Side-chain replacements in a nanobody against a thioredoxin

The target is a thiol-disulfide isomerase/thioredoxin from Actinomycetes.

Target sequence: MKLLFFSSAFCDPCIETRAVLKQVEQLVPAATIVELDVAAHNDEAERAGIRSTPTVVVLDSDDTEVFRAAGAPTVNQVLVALAKAV

Starting nanobody, numbered sequentially along the chain: EVQLVESGGGLVQAGGSLGLSCSASGLSFALYSMGWYRQAPGKQREFVARIGWSGNTKYADTVKGRFTISRDNAKNTVYLQMNSLKPEDTAVYYCSSSLIETDPYWGQGTLVTVSS

Modelled complex:
Amino acid sequence: MKLLFFSSAFCDPCIETRAVLKQVEQLVPAATIVELDVAAHNDEAERAGIRSTPTVVVLDSDDTEVFRAAGAPTVNQVLVALAKAV
Amino acid sequence: EVQLVESGGGLVQAGGSLGLSCSASGLSFALYSMGWYRQAPGKQREFVARIGWSGNTKYADTVKGRFTISRDNAKNTVYLQMNSLKPEDTAVYYCSSSLIETDPYWGQGTLVTVSS
């Protein structure tokens, strides 16, 4: 399973989200977590329908989207989403 | 600018083999799932094979055991080795690339013709 974290500079909720994802990384070491700055990955963000930051997208092993959240998610929300991606 | 360029298509006799390649540029290749789709005349584009960023592979039932997808992240290239080819494998083969499944990039396609 893969988690894409779309972020931007000068984004206080992105700081909060980064801390949440650090905890998730410790709890679920099998998950691949990738941060994508929207300025550096503008085309990817647009194609993924990212309208704001932070946005977290969880994909299963077939790269099918099983969860999306705009705004900073909680640890529990991310853990539930990752369970769907198994 | 993202570009996917397929190569290796051509005419081959039934029972033969053919290797396709797809070179990608303008993207962080290692983060993308890469795939092959095909479209025969008058038919809808259909899934053939996919290889995820982690190396996990998936195949359409019609090609399992005959086709092998692989990737070389150092060369930004995905490959499709096609063995035991049949006339029903005749199609234009398209390379695809996606970070998320909702809007993949597509190549121009390469024609594969299998004669009996």

All structures here are predictions, and every verdict on binding is computed from them rather than measured.

The first variant combines G52S in CDR2 with E101P in CDR3. The binder's G52 has no steady contact, while its E101 hydrogen-bonds to target T64. The predicted outcome is a gain of affinity. S52 hydrogen-bonds to the backbone of target S61 and rests against D62, and P101 lies against target D63. A new hydrogen bond and one less negative charge beside an acidic loop could both help. The pair is carried forward in the parent, meaning the best design so far.

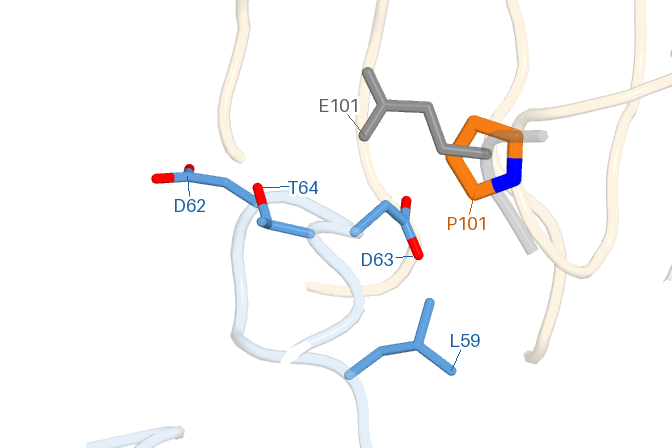
E101P near target L59, D62, D63 and T64, with the old side chain gray, the new one orange and target residues blue. In every panel, a dashed line is a polar contact in that particular model; the discussion ignores those that don't recur across predictions.

S52R replaces the serine that now touches target S61 and D62. Computed target engagement is reduced relative to the parent. Arginine bonds to the backbone of target D62 but forms no salt bridge, and the binder's R50 and W53 each lose a hydrogen bond to this loop. The spot probably lacks room for a long side chain, so serine stays.

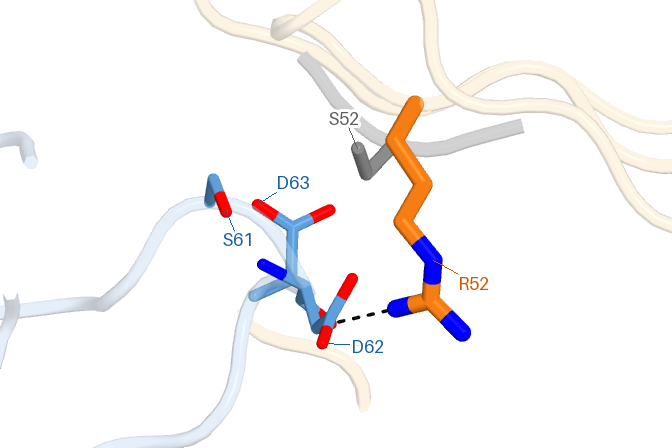
S52R beside target S61, D62 and D63.

R50E in CDR2 comes with D103W in CDR3. The binder's R50 bonds to the backbone of target D62 and pairs with D63, and its D103 forms a salt bridge with target R47. Modelled binding deteriorates, and the parent stands. E50 only grazes target D62, while W103 keeps a backbone hydrogen bond and packing with R47. Two salt bridges disappear together, and either loss could matter.

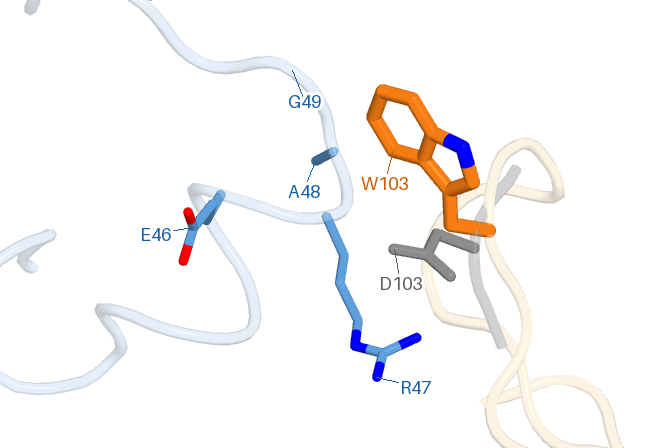
D103W among target E46, R47, A48 and G49.

I100S changes a CDR3 isoleucine that nestles among target L4, A48, V57 and L59. Scoring suggests poorer predicted binding. Of those four, serine reaches only A48. A small polar group likely leaves this hydrophobic pocket underfilled, and isoleucine is retained.

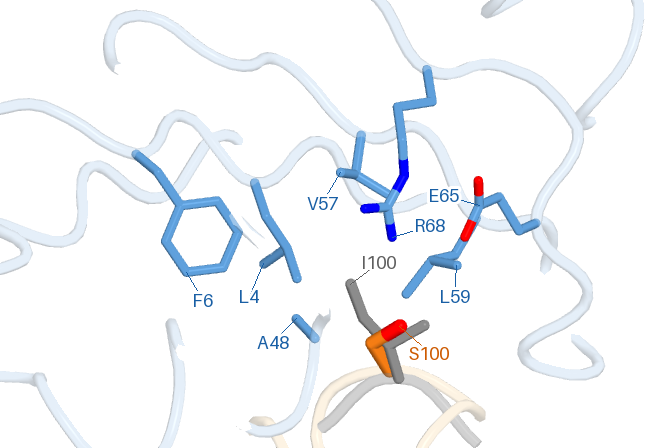
I100S with target L4, F6, A48, V57, L59, E65 and R68.

P104W and Y105Q alter the end of CDR3, where the proline backbone bonds to target R47 and the tyrosine lies against R47 and hydrogen-bonds to D43. The thing to know about this pair is that it weakens the predicted interaction, so it is dropped. W104 finds no lasting partner, and Q105 bonds to target R47 but lets go of D43. The binder's T102 also loses its bond to R47, suggesting a loosened hold on the helix.

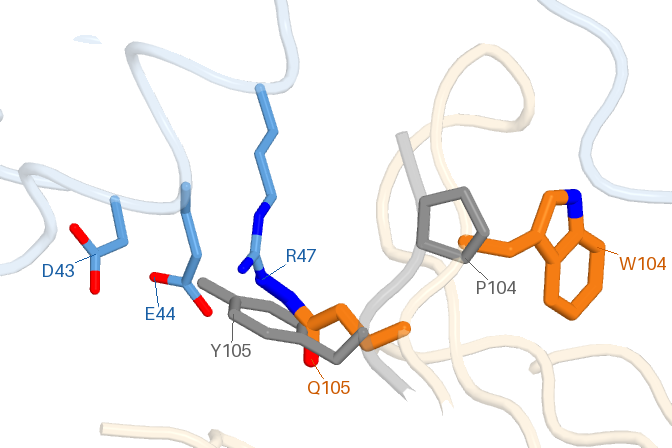
P104W and Y105Q facing target D43, E44 and R47.

I100M and D103F replace the isoleucine in the target's pocket and the aspartate paired with target R47. In this model, they appear to leave the nanobody worse at binding, and neither is kept. Methionine reaches target A48, V57 and L59 but misses L4, and phenylalanine touches R47 without the charge pairing. Either a looser fit or the missing salt bridge could be responsible.

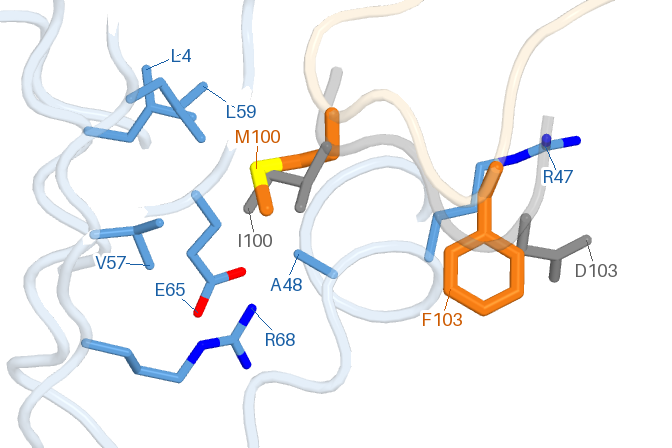
I100M and D103F with target L4, R47, A48, V57, L59, E65 and R68.

S52G removes the side chain beside target S61 and D62, while L99I changes a CDR3 leucine touching target L4. The prediction is a loss of affinity, leaving the parent in place. I99 contacts target L4 and E44, but G52 merely brushes D63, and the binder's W53 loses several contacts with that loop. This fits the idea that serine helps seat CDR2, though L99I may share the cost.

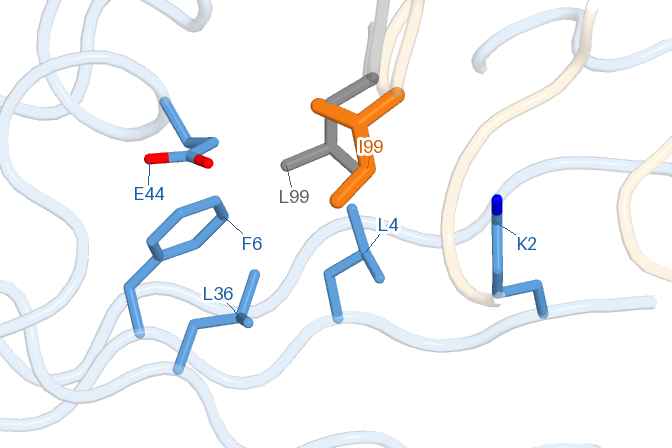
L99I near target K2, L4, F6, L36 and E44.

I100F puts an aromatic ring in place of the isoleucine touching target L4, A48, V57 and L59. Computed engagement falls relative to the parent, which is retained. Phenylalanine meets the same four residues, yet the binder's S33, R50 and S52 lose contacts with target D62 and D63. The larger ring may fit only by shifting the rest of the binder.

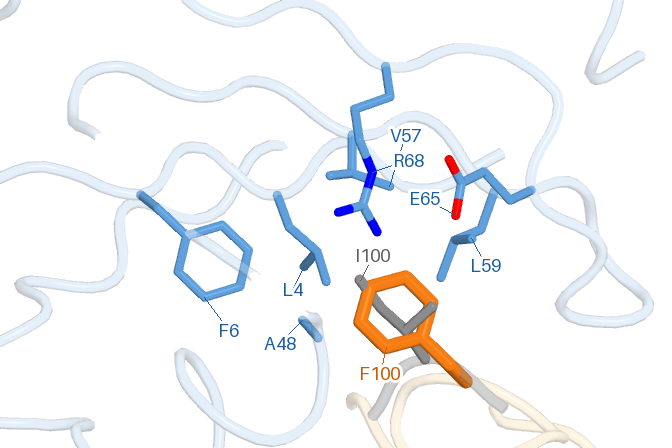
I100F with target L4, F6, A48, V57, L59, E65 and R68.

S54D and N56E change two CDR2 residues, a serine bonded to the backbone of target S61 and an asparagine bonded to S61 and D62. Modelled binding worsens, and both are discarded. Each new side chain only skims target S61, and the binder's R50 and S52 lose contacts too. The target loop carries D60, D62 and D63, so repulsion is a plausible cause.

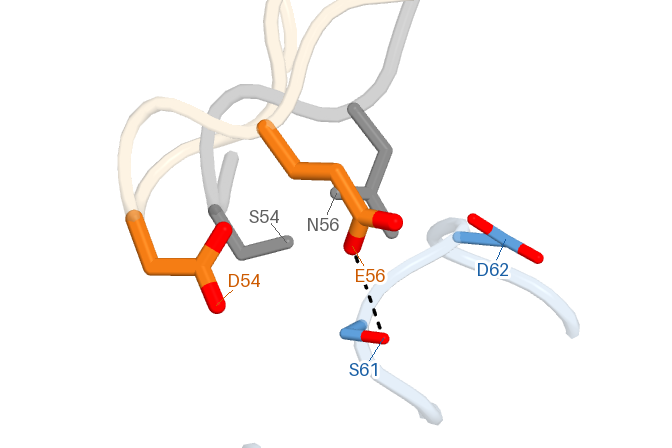
S54D and N56E beside target S61 and D62.

W53F changes the CDR2 tryptophan, which touches target M1, K2, T32, S61 and D63 and hydrogen-bonds to the backbone of D60. Scoring points to better predicted binding. Phenylalanine gives up the D60 bond but keeps its packing with target M1, K2 and S61 and its backbone bond to D63. The binder's L99 gains a backbone bond to target K2, so the smaller ring may let the binder settle more comfortably. F53 joins the parent.

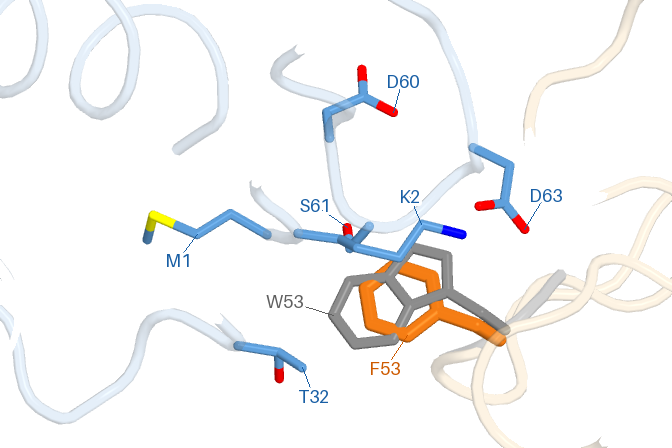
W53F among target M1, K2, T32, D60, S61 and D63.

S33H in CDR1 is paired with D103W. The serine rests against target D63, and the aspartate makes the salt bridge to target R47. This combination is predicted to weaken the interaction and is set aside. Histidine adds a hydrogen bond to target D63, while W103 keeps only its backbone bond to R47. All three variants lacking D103 have fared worse, which implicates the salt bridge without isolating it.

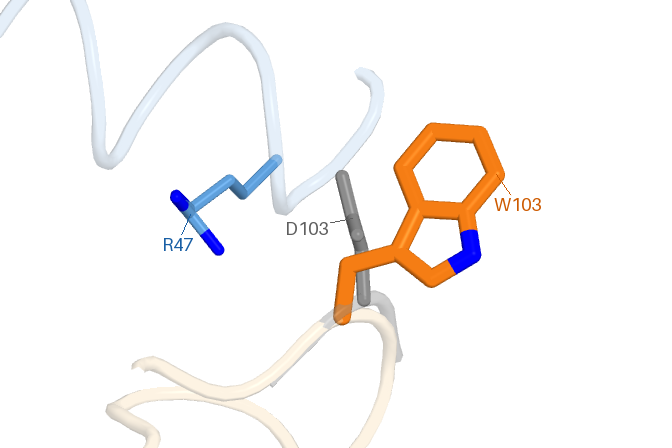
D103W next to target R47.

Y32N removes a CDR1 tyrosine that hydrogen-bonds to target E44, and F53K removes the ring lying against target M1, K2 and S61. In the model, the nanobody appears far worse at binding, so the parent is unchanged. N32 hardly reaches the target, K53 brings a positive charge close to target K2, and the binder's L99 loses hold of K2 and L4. Repulsion and the loss of two aromatic rings may both contribute.

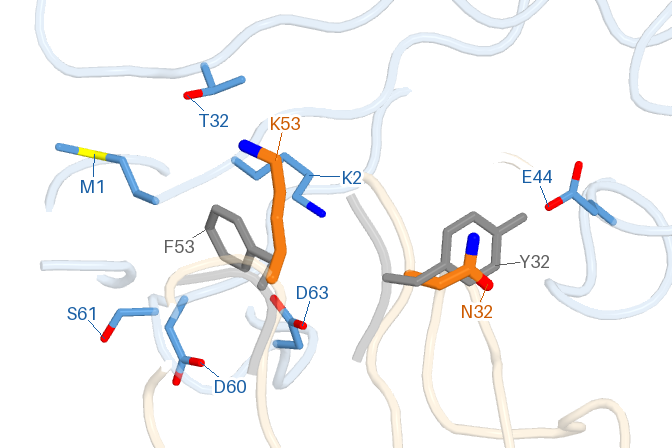
Y32N and F53K with target M1, K2, T32, E44, D60, S61 and D63.

T102E replaces a CDR3 threonine that hydrogen-bonds to the backbone of target R47. The predicted affinity is about the same. Glutamate makes no steady contact, so the threonine's bond seems dispensable. With nothing gained, the parent keeps T102.

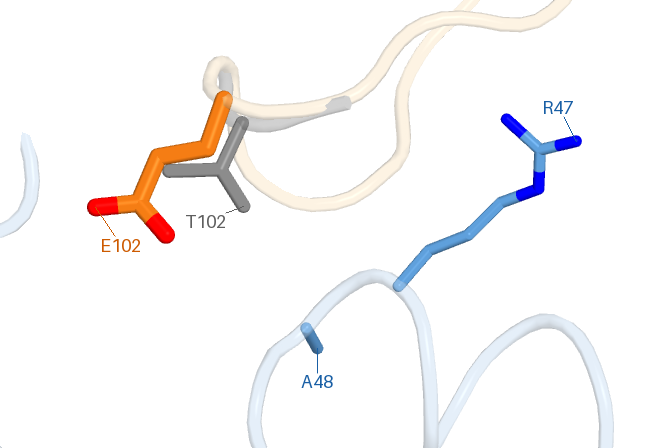
T102E near target R47 and A48.

L31R changes a CDR1 leucine that leans on target V34 and bonds through its backbone to K2. Computed engagement is greatly reduced, and leucine stays. Arginine preserves both contacts, but the binder's L99 loses target L4 and its S54 loses packing with S61. These shifts hardly explain so large a drop, though a positive charge near target K2 may be unwelcome.

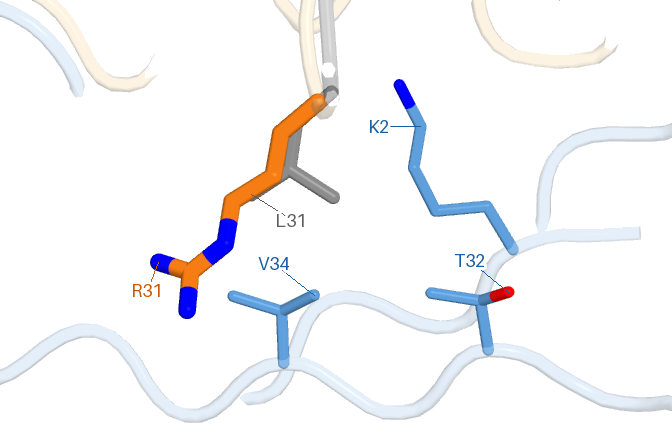
L31R beside target K2, T32 and V34.

L99N replaces the leucine that touches target L4 and E44 and makes a backbone bond to K2. Modelled binding deteriorates sharply, and the variant is abandoned. The prediction cannot place this binder with confidence, so there are no new contacts to interpret. Asparagine is close to leucine in size, which suggests that the position needs a nonpolar side chain.

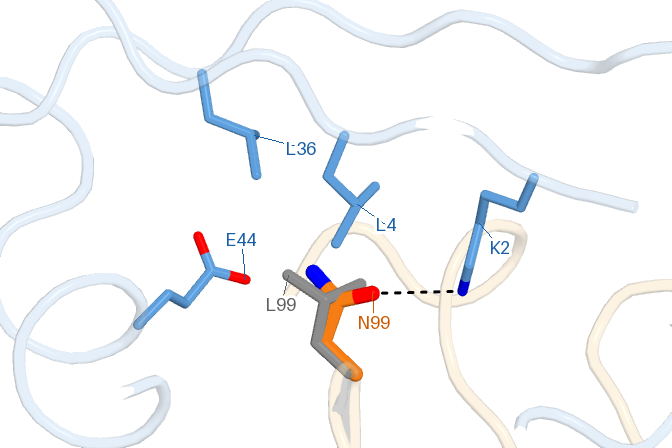
L99N with target K2, L4, L36 and E44.

L31W and S54D alter the leucine against target V34 and the serine bonded to target S61. Scoring indicates poorer predicted binding, and the parent remains. Tryptophan keeps the leucine's contacts, but D54 makes only glancing contact with target M1 and S61, and the binder's S52 and F53 lose packing against the acidic loop. Aspartate again looks ill suited here, although the bulk of W31 could also count.

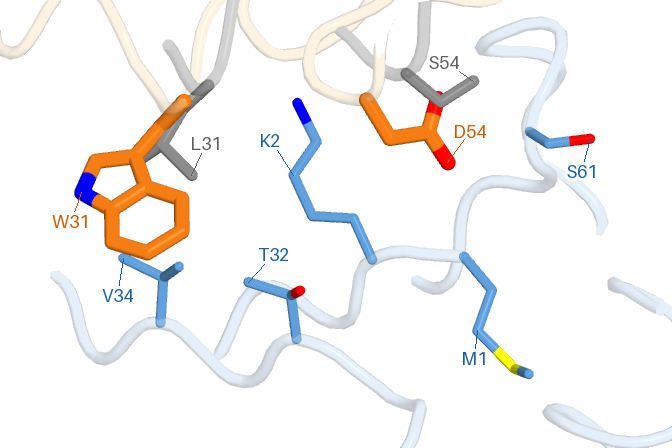
L31W and S54D with target M1, K2, T32, V34 and S61.

F53W and N56K replace the phenylalanine against target M1, K2 and S61 and the asparagine bonded to target S61 and D62. Together they weaken the predicted interaction and are not kept. K56 forms a salt bridge with target D62, while W53 touches T32 and loses S61. Since phenylalanine has already outperformed tryptophan alone, the larger ring may be masking any benefit from the lysine.

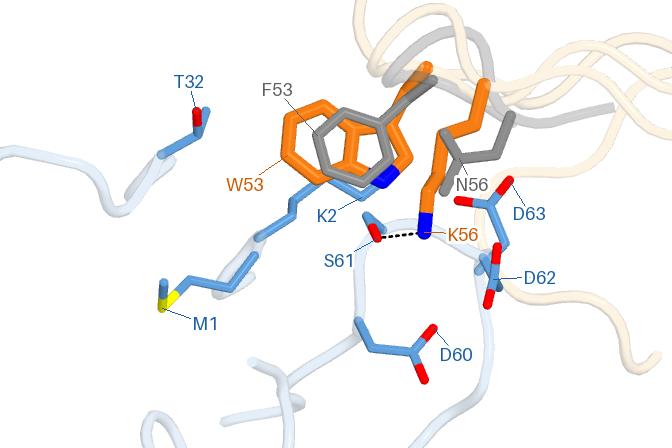
F53W and N56K with target M1, K2, T32, D60, S61, D62 and D63.

S33L and S54A replace two serines, the first touching target D63 and the second bonded to the backbone of target S61. In this model, they appear to leave the nanobody better at binding. L33 lies against target D63, and A54 touches S61 without the hydrogen bond. The binder's R50 and N56 gain bonds to the backbone of target D62 and S61, respectively. The loop may sit more snugly, though neither replacement can be credited alone. Both enter the parent.

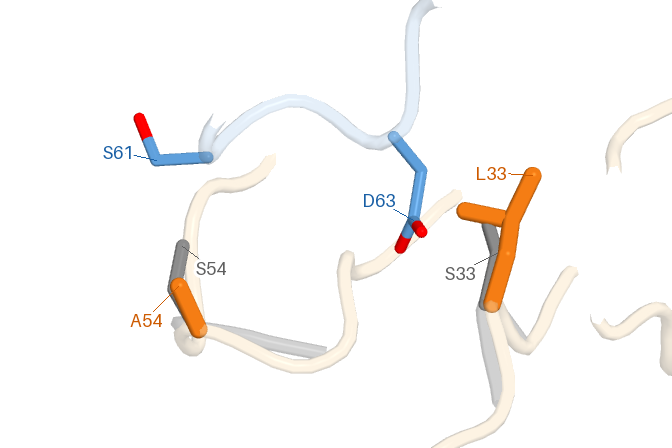
S33L and S54A beside target S61 and D63.

P104D and Y105I replace the proline whose backbone bonds to target R47 and the tyrosine spanning target D43, E44 and R47. The predicted result is a loss of affinity, and the parent is kept. D104 makes no steady contact despite the nearby arginine, and I105 touches only target R47. Proline probably holds the backbone in position, while tyrosine offers a reach and a hydroxyl that isoleucine lacks.

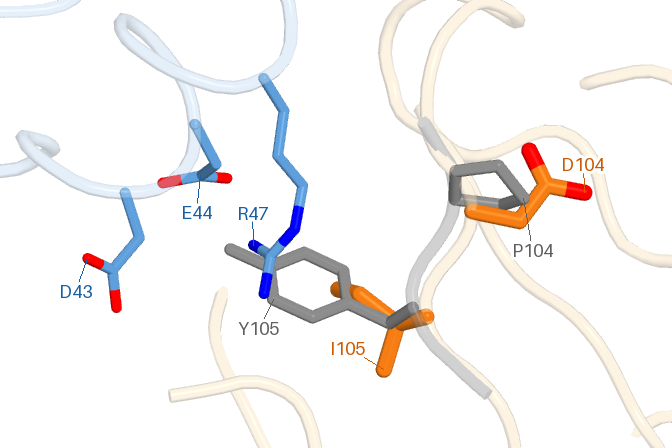
P104D and Y105I facing target D43, E44 and R47.

The best design overall carries S33L, G52S, W53F, S54A and E101P. It has a confidently modelled interface and is predicted to bind far better than the starting nanobody.

Final sequence: EVQLVESGGGLVQAGGSLGLSCSASGLSFALYLMGWYRQAPGKQREFVARISFAGNTKYADTVKGRFTISRDNAKNTVYLQMNSLKPEDTAVYYCSSSLIPTDPYWGQGTLVTVSS

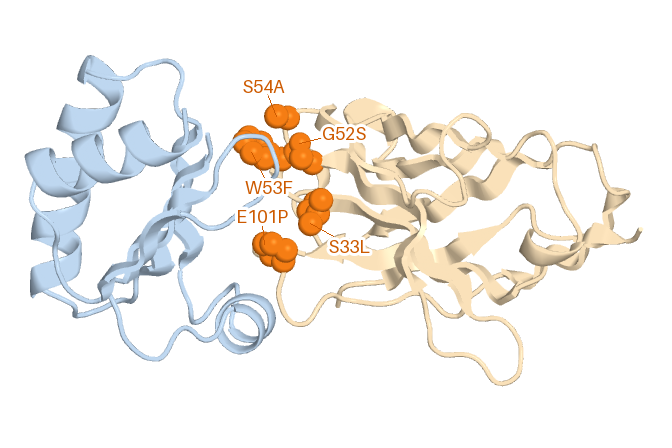
The final complex, with the target pale blue, the binder pale orange and side chains that differ from the start as orange spheres.

The predictions favor a hydrophobic center, with the binder's L99 against target L4 and its I100 in the pocket of target L4, F6, A48, V57 and L59. Polar replacements fare poorly at both positions, and a larger ring at 100 is also worse. Along the target's first strands, they favor the binder's L31 against V34 and F53 against M1 and K2, with positive charge best kept away from K2.

At the target's acidic loop, the predictions favor small binder residues at 52 and 54, serine and alanine, supported by R50, N56, L33 and P101. Added acids here, or arginine at 52, are best avoided. On the target helix, they favor keeping the binder's D103 paired with R47, P104 beside it, and Y32 and Y105 hydrogen-bonded to E44 and D43, while position 102 tolerates glutamate. Many of these preferences come from paired replacements, so the firmest are those tested alone, at binder positions 31, 52, 53, 99 and 100.